The surface this binder covers is a patchwork of helices, loops and a little strand, where greasy and aromatic side chains lie beside polar and charged ones. It belongs to a bacterial PIN domain-containing protein, and the binder is a nanobody of 113 residues.

The target sequence: MKLPCQTVFVDTSFLVALLRRNDSDHAKALTLYQRVKAEKVRKMTSEYVLLELGNGLSRLGVRRLAVDFFNQIYQDNRFEIVPATTVLFTEALALFKARPDKEWGLVDCTSFIIMQKYKVDTALSADHHFRQAGFCTLLLED

The starting nanobody: QVQLQESGGGLVQAGGSLRLSCAASGNTDGLGPLGWYRQAPGKEREFVAAISWRGKPNYADSVKGRFTISRDNAKNTVYLQMNSLKPEDTAVYYCASIVLGYWGQGTQVTVSS

Predicted complex (target, then binder):
């Protein structure tokens, strides 16, 4: 598979799949992540995603996975981390309120706002919500 | 504060073609993914096609190979080229700003057998 993009947004569900060896999507996530690195595709995520990841991996058995990953990405110049800001939170909350017809989480809403602002159209995500929002998703597609 | 206006609907014989247009106006900066949905009488609205800012398309299985979505960001317009039309394609077609949830008023497409 050839990646059709120069930047991908990295979602919490993909990171969980990547970091947890017993995740049903682990092998696919690992293969895809290696392709992203080999093709020198830039990675983007947000402090909202990292907060969600850290909270989800807080139990003693898996906490080290999150810590090691955080240490890794803050040293990776091809991995851009968008800061959490009051403006982004407010915009995401407005979107969350405006779409009572969707099951999009609040972190999803921050990700959609960021992707629109930075014109990133492709996500690494196992969550079908990104495709529902009209973005391309690599983990859900071959 | 985005307005979407569809055009190009009409009556066409089975096997024929139509091209729908959707012009966006108002505050169109950062619109993101745009798409087409349709609703036939007595049925729920269904997804037809979406296109990302960079022009990457996504289609419902029922229209793949027959419909082509495209966008012109300079004109803030999205198009749906519909070829090999079938009677089951008869519906009101709606343009949407998918993330933001803005909808056009719809344009009727009727395919006669």

Every structure and every effect on binding here is computed, not measured. Residues are numbered sequentially along each chain, with no antibody scheme. Each mutant is made from, and compared with, the working design, meaning the best one so far. At first that is the starting nanobody, which cannot be placed on the target with confidence.

The binder is altered in CDR2 by p.Lys56Arg, and its predicted grip on the target stays about as it was. One long, positive side chain replaces another, and neither version has a reliable placement. The binder keeps Lys56.

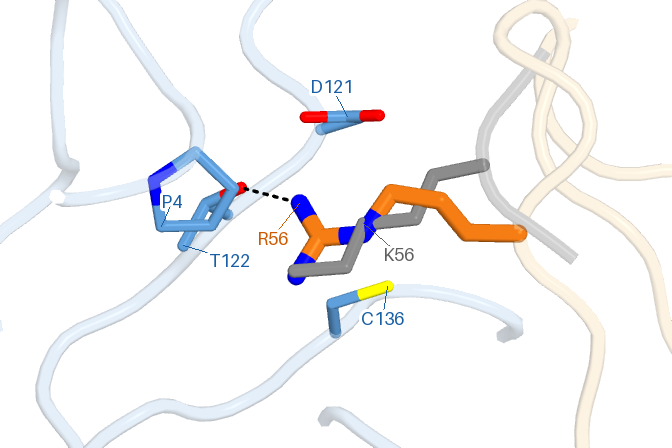
The p.Lys56Arg change, with the old side chain in gray, the new one in orange, and target Pro4, Asp121, Thr122 and Cys136 in blue. Only one of the repeated predictions is pictured each time, with dashes for its possible hydrogen bonds; a bond that most other predictions lack is treated as absent in the text.

For p.Trp53Ser, also in CDR2, the predicted call is worse. A broad aromatic ring gives way to a small hydroxyl group, which may cost useful packing surface, but neither pose is certain enough to show it. Trp53 stays.

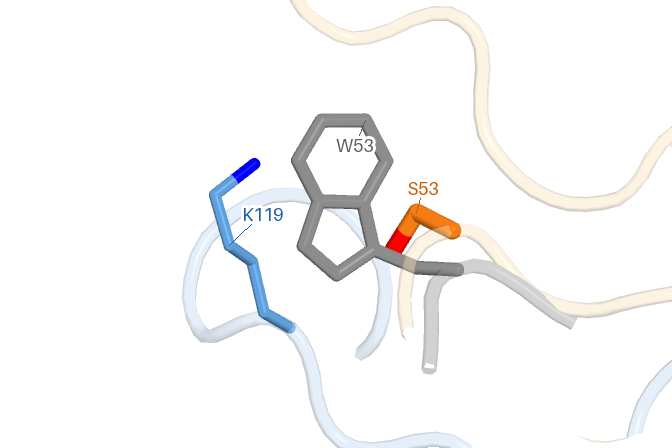
The p.Trp53Ser change beside target Lys119.

The predicted consequence of p.Arg54Ser is strengthened binding. The nanobody now settles into a credible pose, with its new CDR2 serine hydrogen bonding to target Asp121. Arginine might seem the natural partner for an aspartate, but a short hydroxyl side chain apparently fits better at this spot. This mutant becomes the working design.

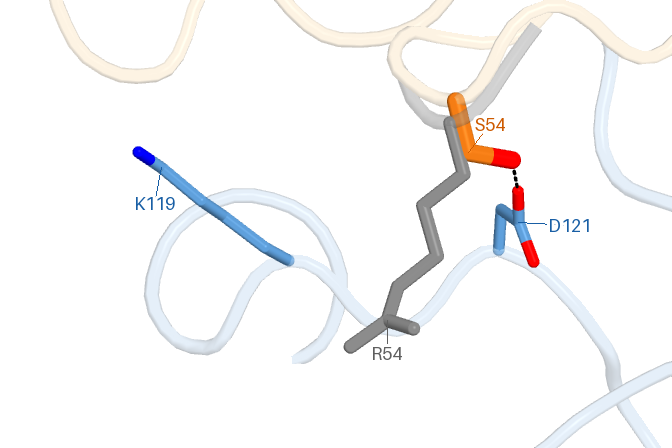
The p.Arg54Ser change with target Lys119 and Asp121.

With p.Trp53Phe, the modelled grip is essentially unchanged. The binder's tryptophan packs against target Lys119, and so does phenylalanine. Lysine has a long hydrocarbon stem that a flat ring can lie along, and either ring seems to serve. The working design keeps its tryptophan.

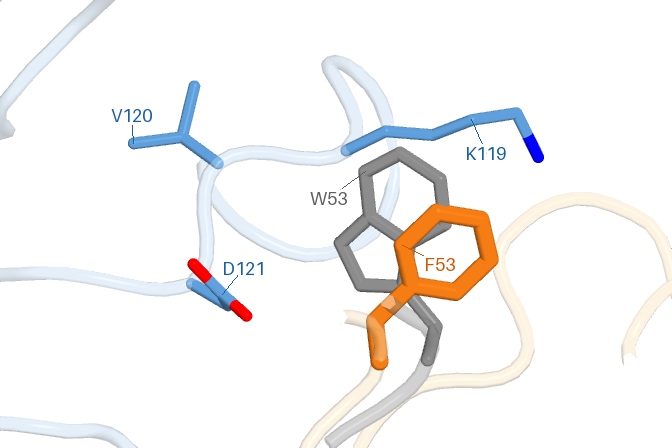
The p.Trp53Phe change near target Lys119, Val120 and Asp121.

The call on p.Trp53Asp is far worse predicted binding. The ring that rested on target Lys119 is gone, and the pose becomes uncertain. Aspartate could in principle pair with lysine, but it offers little packing surface and brings negative charge near target Asp121. Taken with the serine and phenylalanine mutants, this suggests that position 53 needs a ring. The change is dropped.

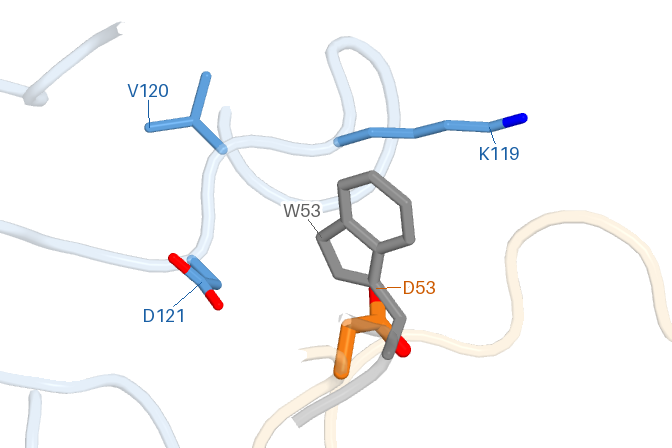
The p.Trp53Asp change near target Lys119, Val120 and Asp121.

In CDR1, p.Gly30Asn is predicted to strengthen binding. The binder's glycine only grazes target Gln116, whereas asparagine hydrogen bonds to it through the backbone. Since the side chain does not make that bond, it may help indirectly, by steadying a loop that glycine leaves flexible. Asn30 joins the working design.

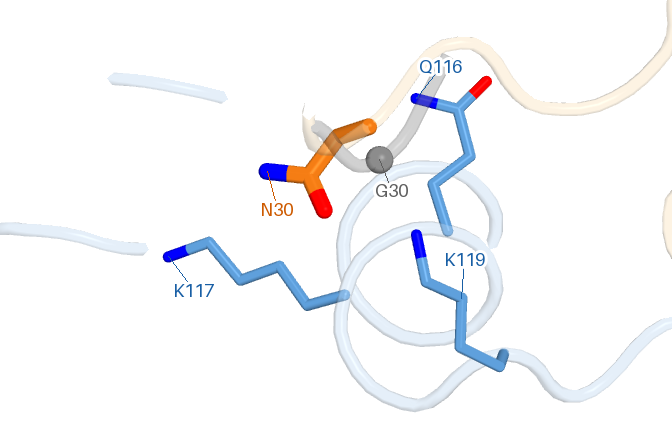
The p.Gly30Asn change with target Gln116, Lys117 and Lys119.

Altering the binder by p.Ser54Glu loosens its computed grip. Serine hydrogen bonds to target Asp121 through both backbone and side chain. Glutamate keeps the backbone bond and packs against the aspartate, but it gives up the hydroxyl bond and sets like charges close together, a probable source of repulsion. Binder Pro33 also loses its contact with target Ala133. Ser54 stays.

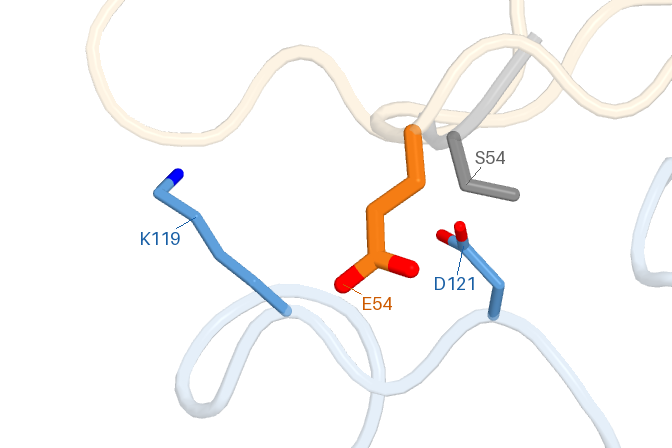
The p.Ser54Glu change with target Lys119 and Asp121.

For p.Ser54Val, the prediction comes out worse. Valine rests against target Asp121 without any of serine's hydrogen bonding, and binder Lys56 loses both its salt bridge to Asp121 and its packing on target Pro4. Arginine, glutamate and valine all trail serine, which suggests that this position suits a small hydrogen bond donor. Serine is retained.

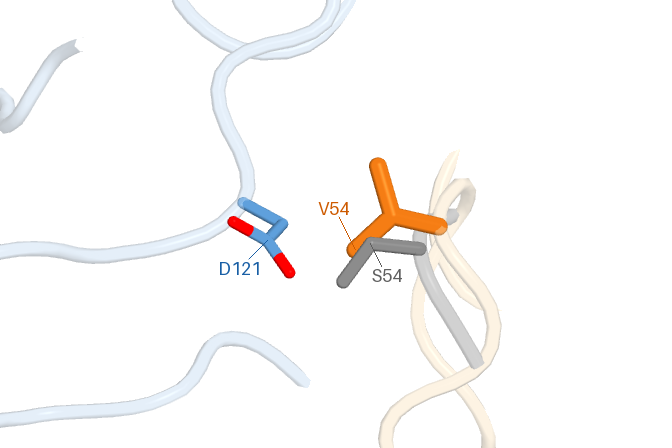
The p.Ser54Val change beside target Asp121.

The expected consequence of p.Val99Gln, in CDR3, is much weaker binding. The binder's valine nestles among target Leu95, Phe112, Gln116, Ala133 and Phe135, while its backbone hydrogen bonds to target Arg99. With glutamine, no dependable pose remains. A longer, polar side chain is probably a poor match for this mostly hydrophobic pocket, and Val99 stays.

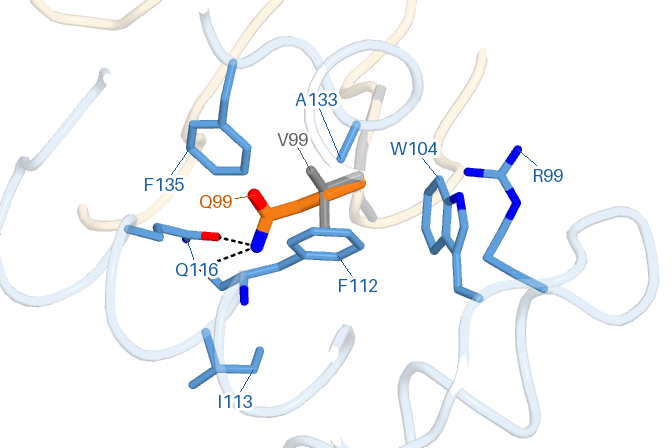
The p.Val99Gln change among target Arg99, Trp104, Phe112, Gln116, Ala133 and Phe135.

When the binder takes p.Val99Tyr, its predicted grip loosens sharply. Valine's seat in the pocket gives way to an uncertain placement of the whole nanobody. An aromatic ring might look at home beside the target's phenylalanines, but tyrosine is much bulkier and has a polar tip, so the pocket probably cannot accommodate it. The working design keeps valine.

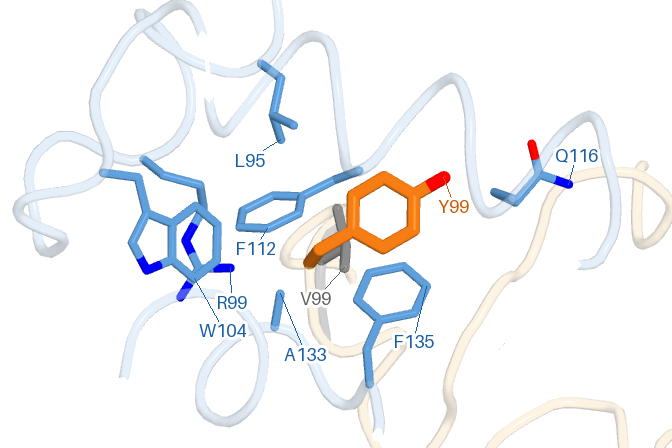
The p.Val99Tyr change among target Leu95, Arg99, Trp104, Phe112, Ala133 and Phe135.

Back in CDR2, the computed call on p.Ser52His is far worse. The binder's Ser52 sits against target Asp121 and hydrogen bonds to it, while the histidine mutant has no trustworthy pose. Histidine can donate a hydrogen bond too, so the likely trouble is fitting its ring into a space suited to a short side chain. It is not carried forward.

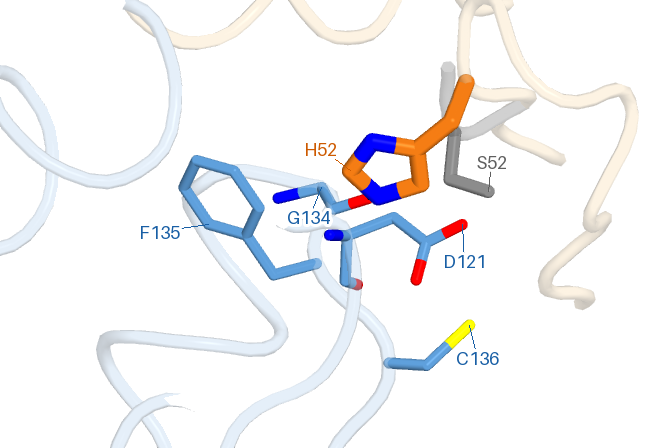
The p.Ser52His change with target Asp121, Gly134, Phe135 and Cys136.

Together, p.Asn30Gly in CDR1 and p.Lys56Ile in CDR2 weaken predicted binding. Glycine keeps the backbone bond to target Gln116 this time, so that bond does not require asparagine. Isoleucine still touches target Cys136 but lacks lysine's packing on Pro4 and its salt bridge with Asp121. Elsewhere, binder Asp29 loses its backbone bond to target Lys119, and binder Pro33 leaves target Ala133. The lost charge pair is a plausible cost, but glycine has already fared worse than asparagine, so the blame cannot be pinned on isoleucine. Neither change is kept.

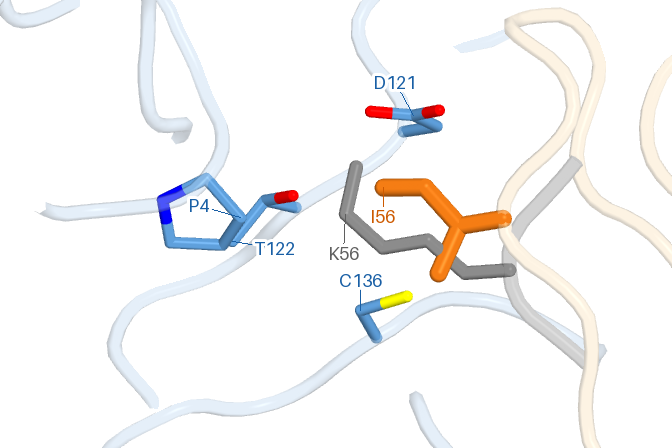
The p.Lys56Ile change with target Pro4, Asp121, Thr122 and Cys136.

The binder is altered by p.Asp29Ser in CDR1 and p.Ile98Val in CDR3, and its modelled grip slackens. Serine preserves aspartate's backbone bond to target Lys119. Valine, like isoleucine, packs on target Ala133 and bonds through its backbone to target Arg99. Only binder Pro33's contact with Ala133 disappears, so the contacts explain little and neither change can be singled out. Both are dropped.

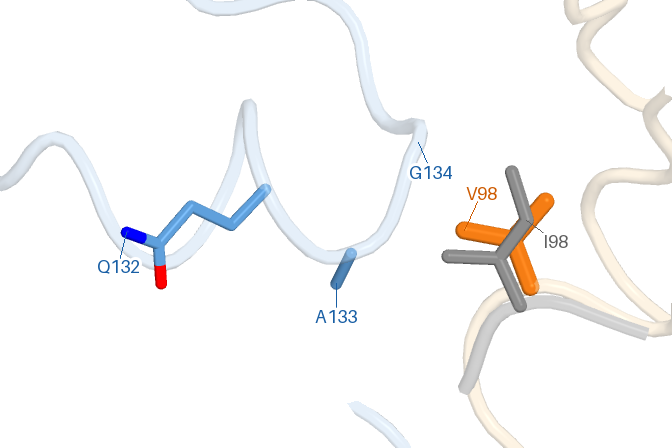
The p.Ile98Val change with target Gln132, Ala133 and Gly134.

For p.Ser52Gly with p.Val99Thr, the predicted call is far worse. The binder no longer has a convincing placement. Glycine removes the hydroxyl that bonds to target Asp121, while threonine, though shaped like valine, puts a hydroxyl where the hydrophobic pocket held a methyl group. Either could be responsible, and the working design takes neither.

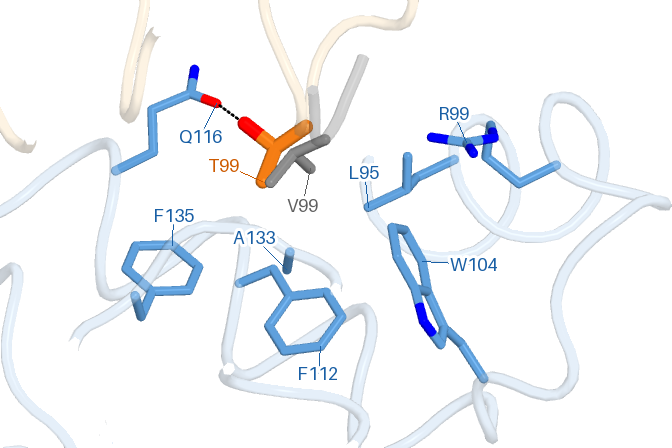
The p.Val99Thr change among target Leu95, Arg99, Trp104, Phe112, Ala133 and Phe135.

The computed consequence of p.Asn30Trp is weakened binding. Tryptophan keeps the backbone bond to target Gln116 and adds packing on target Lys117, but the neighboring binder Asp29 loses its backbone bond to target Lys119. The big ring may nudge CDR1 out of position, so an added contact need not be a net gain. Asn30 stays.

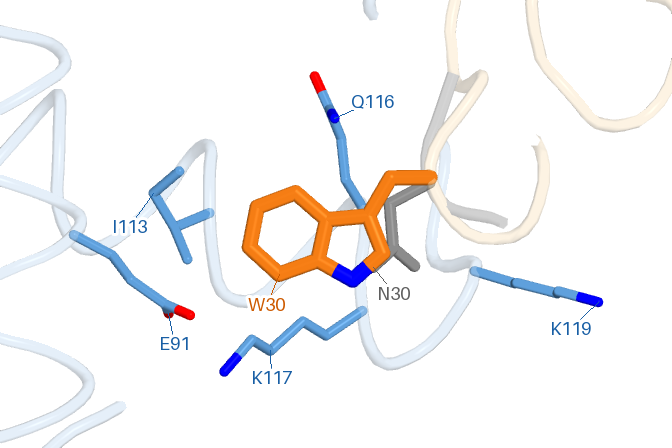
The p.Asn30Trp change with target Glu91, Ile113, Gln116, Lys117 and Lys119.

With p.Ser52Thr in CDR2 and p.Leu100Ser in CDR3, the predicted grip tightens. Threonine keeps serine's hydrogen bond and packing with target Asp121 and also reaches target Phe135, plausibly through its extra methyl group. Binder position 100 stays on the fringe, with leucine brushing target Arg99 and Gln116, and serine brushing Leu95 and Arg99. Binder Pro33 loses target Ala133 here too, so that contact appears dispensable. The new packing could explain the gain, but the changes are not tested apart. Both enter the working design.

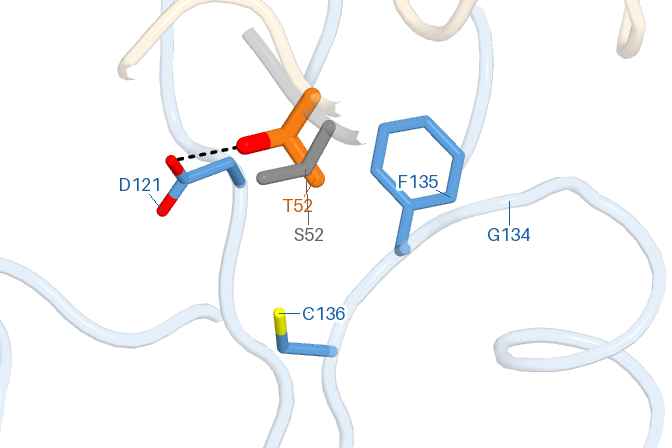
The p.Ser52Thr change with target Asp121, Gly134, Phe135 and Cys136.

For p.Leu34Met, in CDR1, the predicted call is better. Neither leucine nor methionine makes a lasting contact with the target, so the interface does not explain the result. An effect on the nanobody's own packing is possible. Met34 is kept.

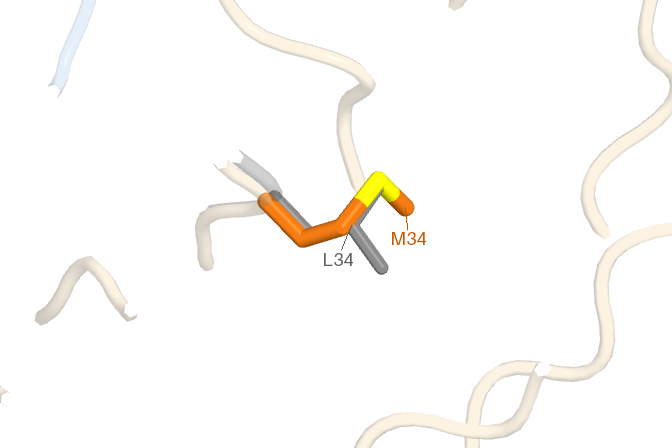
The p.Leu34Met change, with no target residue close enough to be drawn.

That makes the best design overall the one carrying p.Gly30Asn, p.Leu34Met, p.Ser52Thr, p.Arg54Ser and p.Leu100Ser. It is predicted to bind far better than the starting nanobody, and its interface is modelled with confidence.

The final sequence: QVQLQESGGGLVQAGGSLRLSCAASGNTDNLGPMGWYRQAPGKEREFVAAITWSGKPNYADSVKGRFTISRDNAKNTVYLQMNSLKPEDTAVYYCASIVSGYWGQGTQVTVSS

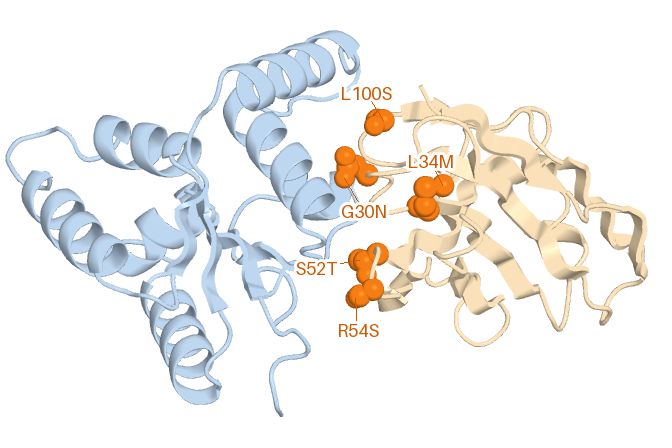
The whole final complex, with the target in pale blue, the binder in pale orange, and the side chains that differ from the start as orange spheres.

The predictions favor a binder that holds this target in two main places. One is the pocket formed by target Leu95, Phe112, Gln116, Ala133 and Phe135, which suits a compact hydrophobic side chain like binder Val99. Next to it, binder Ile98 packs on target Ala133 and Gly134, and the backbones of both binder residues bond to target Arg99. The other is target Asp121, which is best met by short hydroxyl side chains at binder positions 52 and 54. A positive side chain at 56 completes that group: the lysine forms a salt bridge with Asp121, bonds to the backbone of target Pro4, and packs on Pro4 and Cys136.

Around these anchors, the predictions favor an aromatic ring at binder position 53 to lie against target Lys119. In the final CDR1, Asp29 bonds to Lys119 through its backbone, Asn30 rests on target Lys117, and Pro33 covers target Gly134 and Phe135, with methionine preferred at 34 for reasons the contacts leave open. The choices to avoid are larger, polar side chains at 99, a ring at 52, a long, acidic or greasy residue at 54, a small polar or acidic one at 53, and either glycine or tryptophan at 30.